The target is the transcription elongation factor GreA from Deinococci, or possibly one domain of it: MPKEPVKMTARGLEKLKEELRYLKEEKRQELADYMGAALADGDLRESAAYDEARLLQSANEARIADLEELLHRAVVVENDGADAGVARLGASLTLAGEDGENLVFHLVGTHEADILEGRVSDESPLGQNLLGKRVGDQVVVTSPNGASSVFQVVNVSFE

The starting binder is a nanobody, numbered sequentially along its chain: QVQLVESGGGLVQAGDSLRLSCAASGLALRLYIVGWFRQAPGREREFVASISYNGDISYGTDSVKGRFAISRDNAKNTMYLQMNSLKPEDTAVYYCAAGQSFSSISDIEYWGQGTQVTVSS

A model of the two together, with the target as the first chain:
């Protein structure tokens, strides 16, 4: 059965395409060169460098395959300006806390998510709480340790 | 044996600059996503900055914006964090990190032992 389309932002699609290009066109060669240097050293066949190179090659090929599959299924969600003040896929939200803490989140597709950069999947619990929000709305944010804090949306924008 | 060793930390005054270094052995940094995290006492480890293997740079949010610069010297197998206009809230142990994914802290494969940065007012 065909797999479901994967929704993402235009930025996300471009980043995945560039990652795939880099992995196929540059990182493969970098890994081959690294492996060749490790083998030429003789002792390194039993070393951390050789083992590292083999693991990285395997990981690289696995990521390439994943990216090719994702890009085959990708559907870009365009933002045409309708309801520009409402959070949906592609939105950036600024949340203000009671203690002066500001958080910025970007609503993105699951395969573009990166919580360390504040890129939150629209399918995640946090992403679902952000969907549909507008300036003035409240959002509960739960930290990794289980503590919850209430924030107010102070900005919604689209790139 | 993989090893990441941070250096360059210390005690400075607010407004000063520091450059942190992370020297790697047992791995080639150019083949990894590499970055810096920091942890202040009683706080969770916080993302500061990263460089992807394709050269894309990411920074953590508001607290480092425009003041810190990450860089990598592949020939020396070393990563740097230039920290300018330091503030007391930048006080933390700074860790270098390397992995094939920085999507969450648990995905990161290698960590250094950390270097202390203390910024007095």
């Amino acid at each position: 059965m065909p797999k479901e389309p994967v929704k993402m932002t235009a930025r996300g699609l471009e980043k995945l395409k560039e990652e795939l290009r880099y992995l196929k066109e540059e990182k493969r060669q970098e890994l081959a060169d690294y492996m060749g240097a490790a083998l030429a050293d003789g002792d390194l066949r039993e070393s951390a460098a050789y083992d590292e190179a083999r693991l990285l090659q395997s990981a690289n090929e696995a990521r390439i395959a994943d990216l090719e599959e994702l890009l085959h299924r990708a559907v870009v969600v365009e933002n045409d300006g309708a309801d520009a003040g409402v959070a949906r896929l592609g939105a950036s939200l600024t949340l203000a806390g009671e203690d002066g803490e500001n958080l910025v989140f970007h609503l993105v597709g699951t395969h573009e998510a990166d919580i360390l950069e504040g890129r939150v999947s629209d399918e995640s619990p946090l992403g679902q709480n952000l969907l549909g929000k507008r300036v003035g709305d409240q959002v509960v944010v739960t930290s990794p340790n289980g503590a919850s804090s209430v924030f107010q949306v102070v900005n919604v924008s689209f790139e | 044996q993989v090893q990441l060793v941070e250096s360059g930390g210390g005690l400075v005054q607010a407004g000063d600059s520091l450059r942190l270094s992370c020297a790697a052995s047992g791995l080639a940094l150019r083949l990894y996503i590499v970055g810096w995290f920091r942890q202040a006492p009683g706080r969770e480890r916080e993302f500061v900055a990263s460089i992807s293997y394709n050269g894309d740079i990411s920074y953590g949010t508001d607290s480092v914006k425009g003041r810190f610069a990450i860089s990598r010297d592949n020939a020396k197998n070393t990563m740097y964090l230039q920290m300018n206009s330091l503030k007391p809230e930048d006080t933390a142990v700074y860790y270098c990190a390397a992995g094939q994914s920085f999507s969450s802290i648990s995905d990161i494969e290698y960590w250094g032992q950390g270097t202390q940065v203390t910024v007095s007012s």

The site has a helical part and a loop part. The binder's CDR1 lies against helical target residues including Lys27, Tyr34, Glu52 and Leu56, while CDR2 reaches Tyr22 and Leu23. The binder's framework residues Phe37 and Phe47 rest on Leu116 in a target loop. All structures and binding outcomes here are computed, not measured. Each design is compared with the reference, the best design so far, which is initially the starting nanobody.

We begin in CDR3 with F102Q and S103M, where both original residues graze the target loop around Asp114 and Leu116. Predicted affinity falls sharply, and no reliable bound arrangement emerges. A polar glutamine may suit the neighbourhood of Leu116 poorly, but the two changes cannot be separated here.

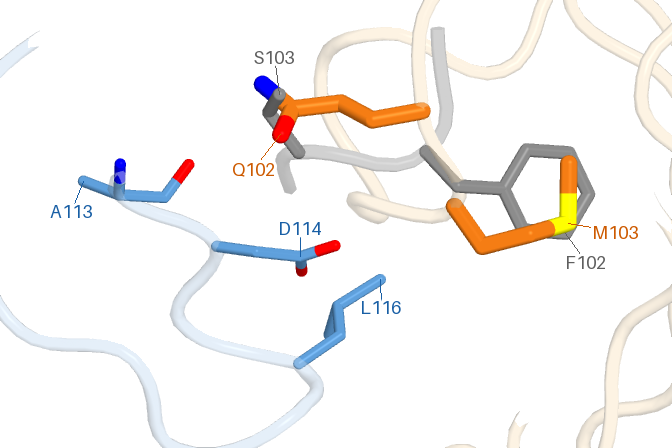
F102Q and S103M laid onto the earlier pose near target Ala113, Asp114 and Leu116, with old side chains gray, new ones orange and target residues blue. Throughout, dashed lines are the polar contacts of just the one model drawn; the description keeps to bonds found in a majority of the models.

Y32L replaces a CDR1 tyrosine that hydrogen-bonds to target Glu52 and lies against Leu56. The change is predicted to reduce binding, and the binder's placement becomes uncertain. Leucine has neither the hydroxyl nor the ring, so either loss could matter.

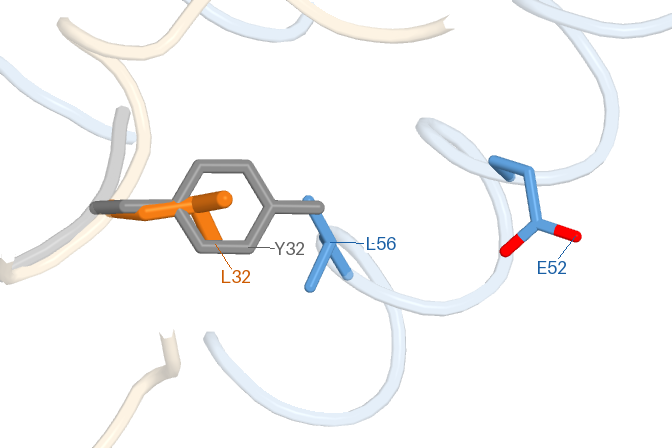
Y32L beside target Glu52 and Leu56.

L31F alters the neighbouring leucine, which touches target Glu30, Leu31, Tyr34 and Leu56 and makes a backbone hydrogen bond to Lys27. This design is predicted to bind more tightly, and it becomes the reference. Phe31 keeps those contacts and also leans on Lys27, suggesting that its ring fills this largely nonpolar patch better. Elsewhere, binder Glu44 gains contact with target Pro144, while binder Gln100 loses its hydrogen bond to Lys27.

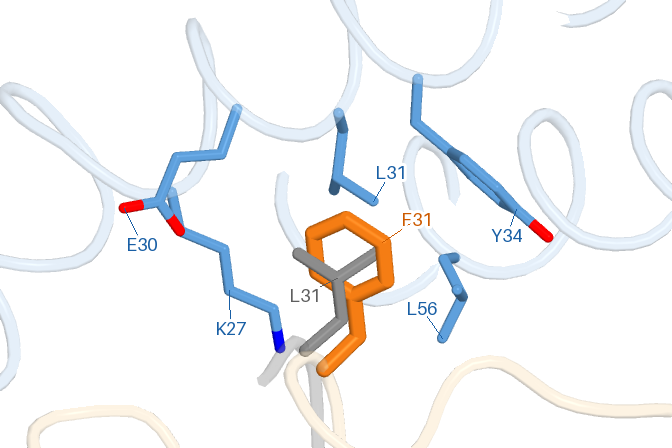
L31F among target Lys27, Glu30, Leu31, Tyr34 and Leu56.

F31Y adds a hydroxyl to the ring in that patch. Predicted affinity declines. Tyr31 still touches target Leu31, Tyr34 and Leu56 but loses Lys27 and Glu30. Accommodating the polar tip may shift the residue.

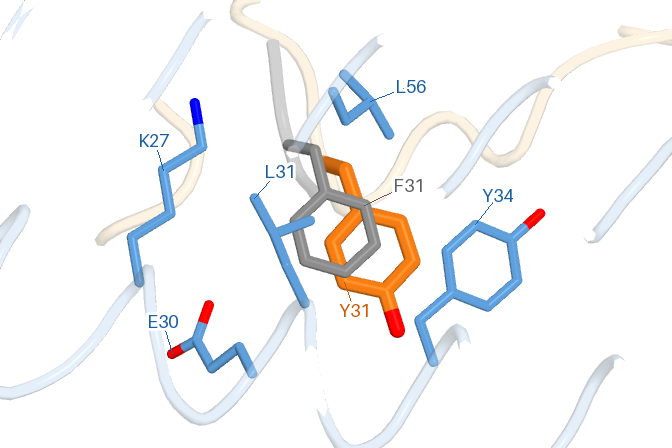
F31Y with target Lys27, Glu30, Leu31, Tyr34 and Leu56.

F102M and S103K change the two CDR3 residues that brush the target loop near Leu116. The pair is predicted to enhance binding, and both enter the reference. Met102 remains a glancing contact, but Lys103 settles against target Asp114 and forms backbone-to-backbone hydrogen bonds with Ile115 and Leu116. Binder Tyr53 loses a hydrogen bond to target Glu19. Closer pairing of the loops plausibly helps, although neither change can take the credit alone.

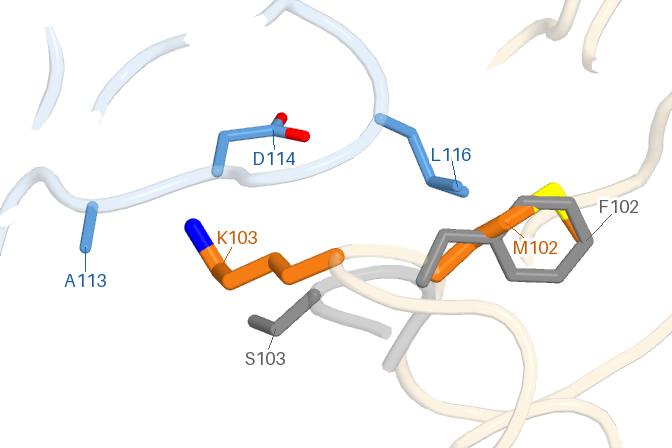
F102M and S103K near target Ala113, Asp114 and Leu116.

F31I puts a branched aliphatic side chain in place of the ring touching target Glu30, Leu31, Tyr34 and Leu56. This design is expected to bind less tightly than the reference. Ile31 reaches only Leu31 and Leu56, probably because it is too compact to span the patch. Binder Gln100 regains its bond to target Lys27, but binder Ala28 loses its backbone bond to Glu52.

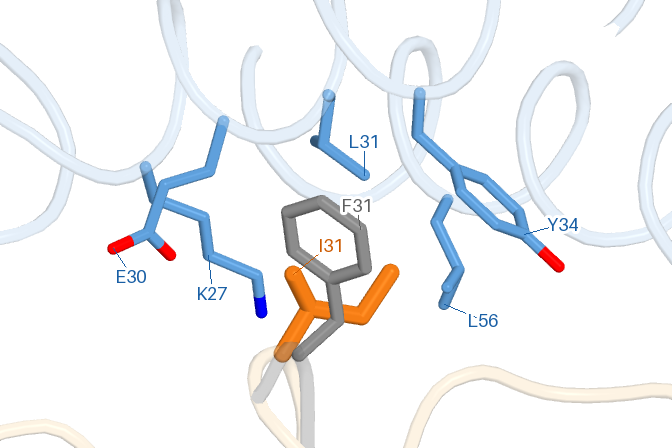
F31I amid target Lys27, Glu30, Leu31, Tyr34 and Leu56.

I33V shortens a CDR1 residue that has no consistent contact with the target. Predicted affinity improves, so Val33 joins the reference. Valine makes no consistent contact either, which leaves the gain unexplained by the interface.

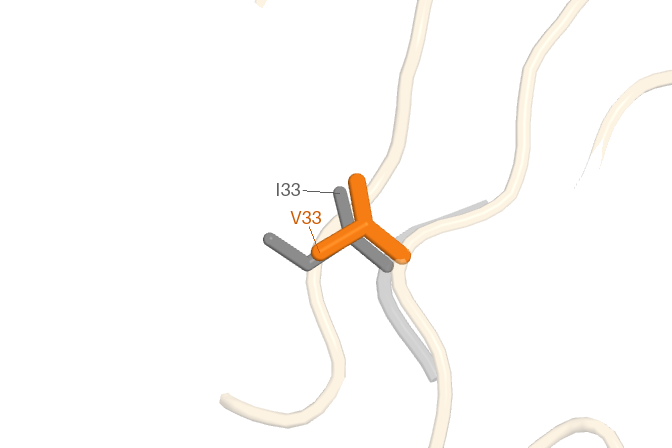
I33V, with no target residue close enough to be drawn.

I105V makes the same substitution in CDR3, where the isoleucine just grazes target Leu116. The prediction is essentially no effect on binding, and the reference keeps Ile105. Valine grazes Leu116 too, so the missing methyl group seems to contribute little.

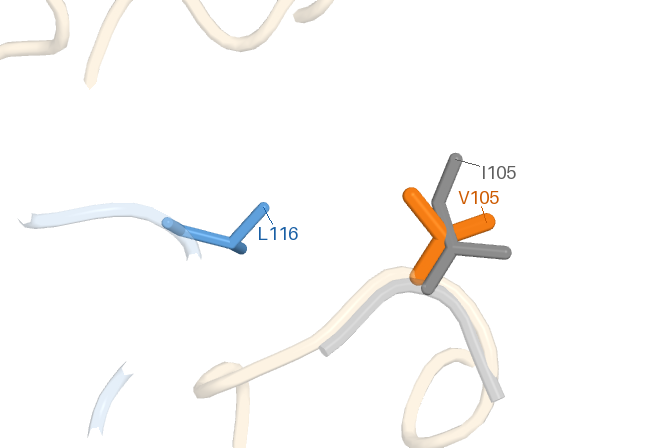
I105V near target Leu116.

F31M exchanges the ring spanning the patch from target Lys27 to Leu56 for a flexible chain. The design is predicted to bind more weakly. Met31 holds on to target Glu30, Leu31 and Leu56 but loses Tyr34 and Lys27, including the backbone bond. Hydrophobicity alone appears insufficient without the right shape.

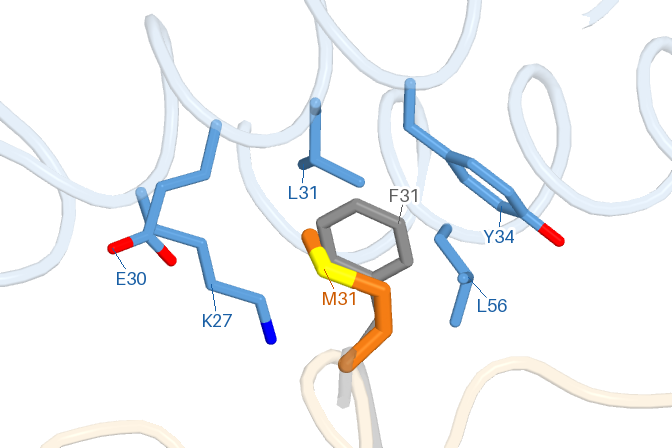
F31M with target Lys27, Glu30, Leu31, Tyr34 and Leu56.

F31E places a negative charge where the ring meets those same target residues. Predicted affinity drops steeply, and the binder has no dependable placement. Although target Lys27 is nearby, burying a carboxylate against two leucines and beside Glu30 is probably costly.

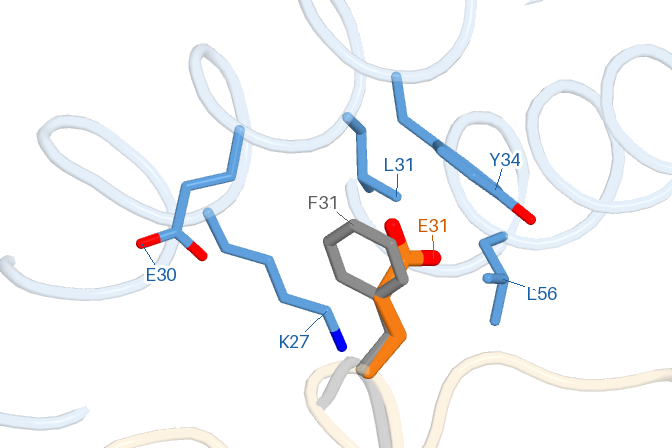
F31E laid onto the earlier pose among target Lys27, Glu30, Leu31, Tyr34 and Leu56.

F31W enlarges the ring that sits in this patch. The change is predicted to weaken binding. Trp31 keeps four of the target neighbours but loses Lys27. Binder Ala28 also leaves target Tyr34, binder Tyr32 leaves Leu56, and binder Tyr53 loses its backbone bond to Tyr22. These scattered losses suggest that the bulky indole pushes the surfaces apart.

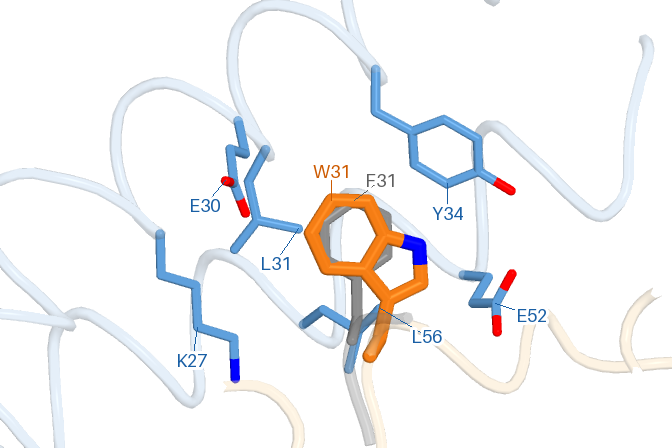
F31W with target Lys27, Glu30, Leu31, Tyr34, Glu52 and Leu56.

R30F replaces a CDR1 arginine in light contact with target Glu30 and Tyr34. This design is expected to bind less well than the reference. Phe30 lies against Glu30, while binder Phe31 loses its backbone bond to target Lys27. Removing a positive charge near a glutamate may hurt, as may disturbing the adjacent residue.

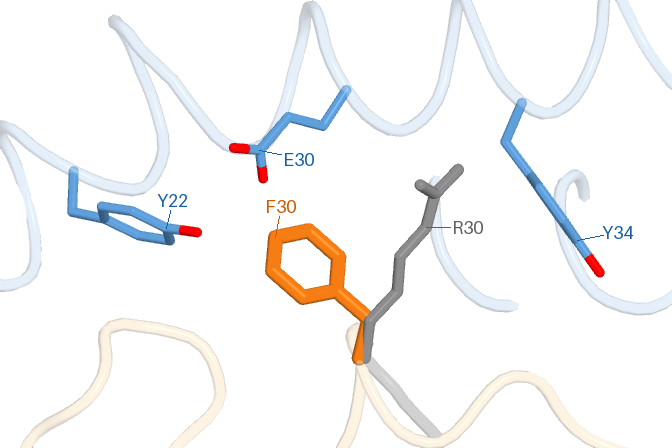
R30F near target Tyr22, Glu30 and Tyr34.

Y32K substitutes lysine for the tyrosine that bonds to target Glu52 and rests on Leu56. Predicted affinity shows a large decline, with no trustworthy bound arrangement. Lysine could in principle pair with Glu52, but together with Y32L this result suggests that the site prefers a ring and a hydrogen-bonding group in one side chain.

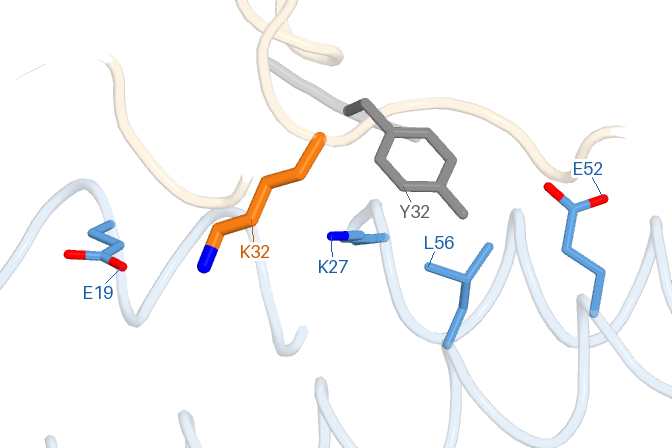
Y32K laid onto the earlier pose with target Glu19, Lys27, Glu52 and Leu56.

Y53I changes the CDR2 tyrosine that covers target Tyr22, Leu23 and Lys27 and makes a backbone hydrogen bond to Tyr22. The prediction is reduced binding. Ile53 retains only its packing against Tyr22, and binder Phe31 loses its bond to target Lys27. The shorter side chain probably cannot reach across this stretch of helix.

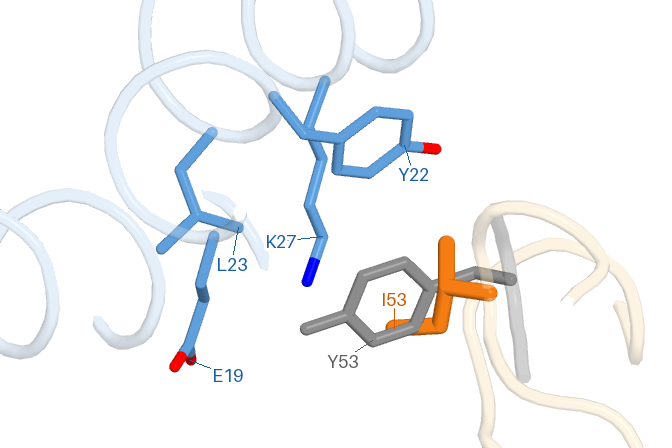
Y53I beside target Glu19, Tyr22, Leu23 and Lys27.

G26S and N54V come together, altering a CDR1 glycine that skims target Glu52 and a CDR2 asparagine that lies on Tyr22. The design is predicted to bind less tightly. Both new residues keep those contacts, but binder Tyr53 loses its backbone bond to Tyr22 and its contact with Lys27. The branched valine may distort CDR2, though Ser26 could also be responsible.

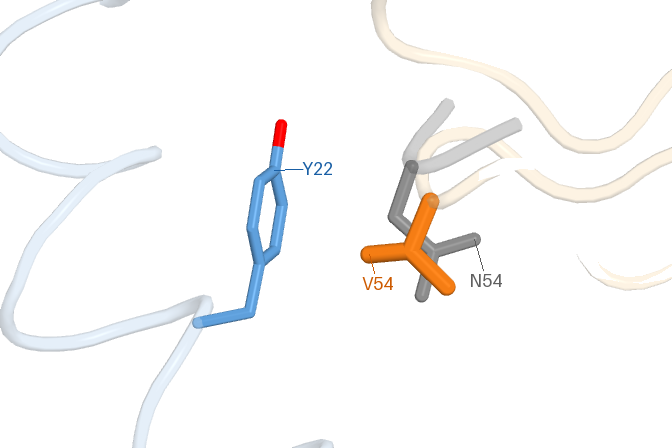
N54V beside target Tyr22.

K103M removes the charge from the CDR3 residue that rests on target Asp114 and pairs its backbone with Ile115 and Leu116. Predicted affinity declines. Met103 preserves all these contacts, and binder Tyr53 regains its bond to target Glu19, so lost contacts do not explain the result. Lysine's positive charge near Asp114 is a plausible advantage, although no salt bridge is seen.

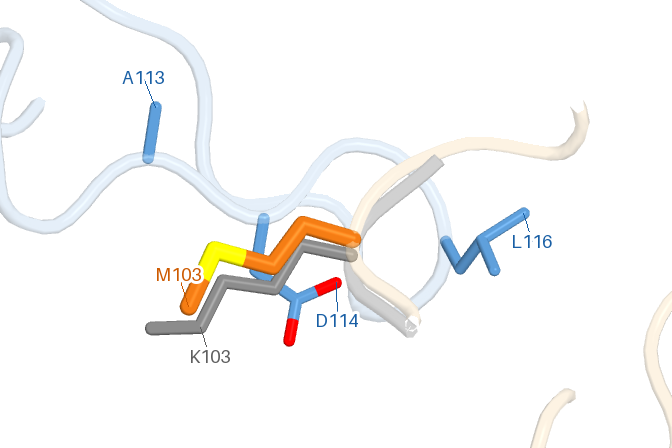
K103M near target Ala113, Asp114 and Leu116.

The best design overall carries L31F, I33V, F102M and S103K. It is predicted to bind far better than the starting nanobody, with moderate confidence in the modelled interface.

Its sequence is: QVQLVESGGGLVQAGDSLRLSCAASGLALRFYVVGWFRQAPGREREFVASISYNGDISYGTDSVKGRFAISRDNAKNTMYLQMNSLKPEDTAVYYCAAGQSMKSISDIEYWGQGTQVTVSS

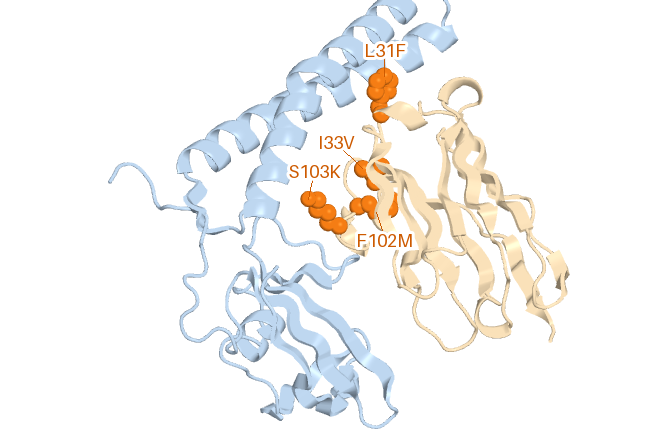
The final complex, with the target pale blue, the binder pale orange and side chains that differ from the start as orange spheres.

On this target's helices, the predictions favor three aromatic binder residues. Position 31 does best with phenylalanine, whose flat, nonpolar ring spans target Lys27, Glu30, Leu31, Tyr34 and Leu56. Position 32 favors tyrosine to engage Glu52 and Leu56, and position 53 favors tyrosine over isoleucine along Tyr22, Leu23 and Lys27. At the target loop, they favor lysine at binder position 103, beside Asp114 and backbone-paired with Ile115 and Leu116, in company with Met102. Valine is preferred at position 33 for reasons the contacts do not reveal, while position 105 accepts isoleucine or valine.

Other modelled contacts remain untested by substitution: binder Phe37 and Phe47 on target Leu116, Ala28 with Tyr34 and Glu52, Glu44 with Pro144 and Asn145, Ser58 with Glu117, Gln100 on Leu56, and a salt bridge from Asp56 to Lys15. The predictions argue most strongly against glutamate at binder position 31, lysine at 32, and the Gln102 and Met103 pair. They also disfavor aliphatic, hydroxyl-bearing or oversized side chains at 31, phenylalanine in place of Arg30, and Ser26 combined with Val54.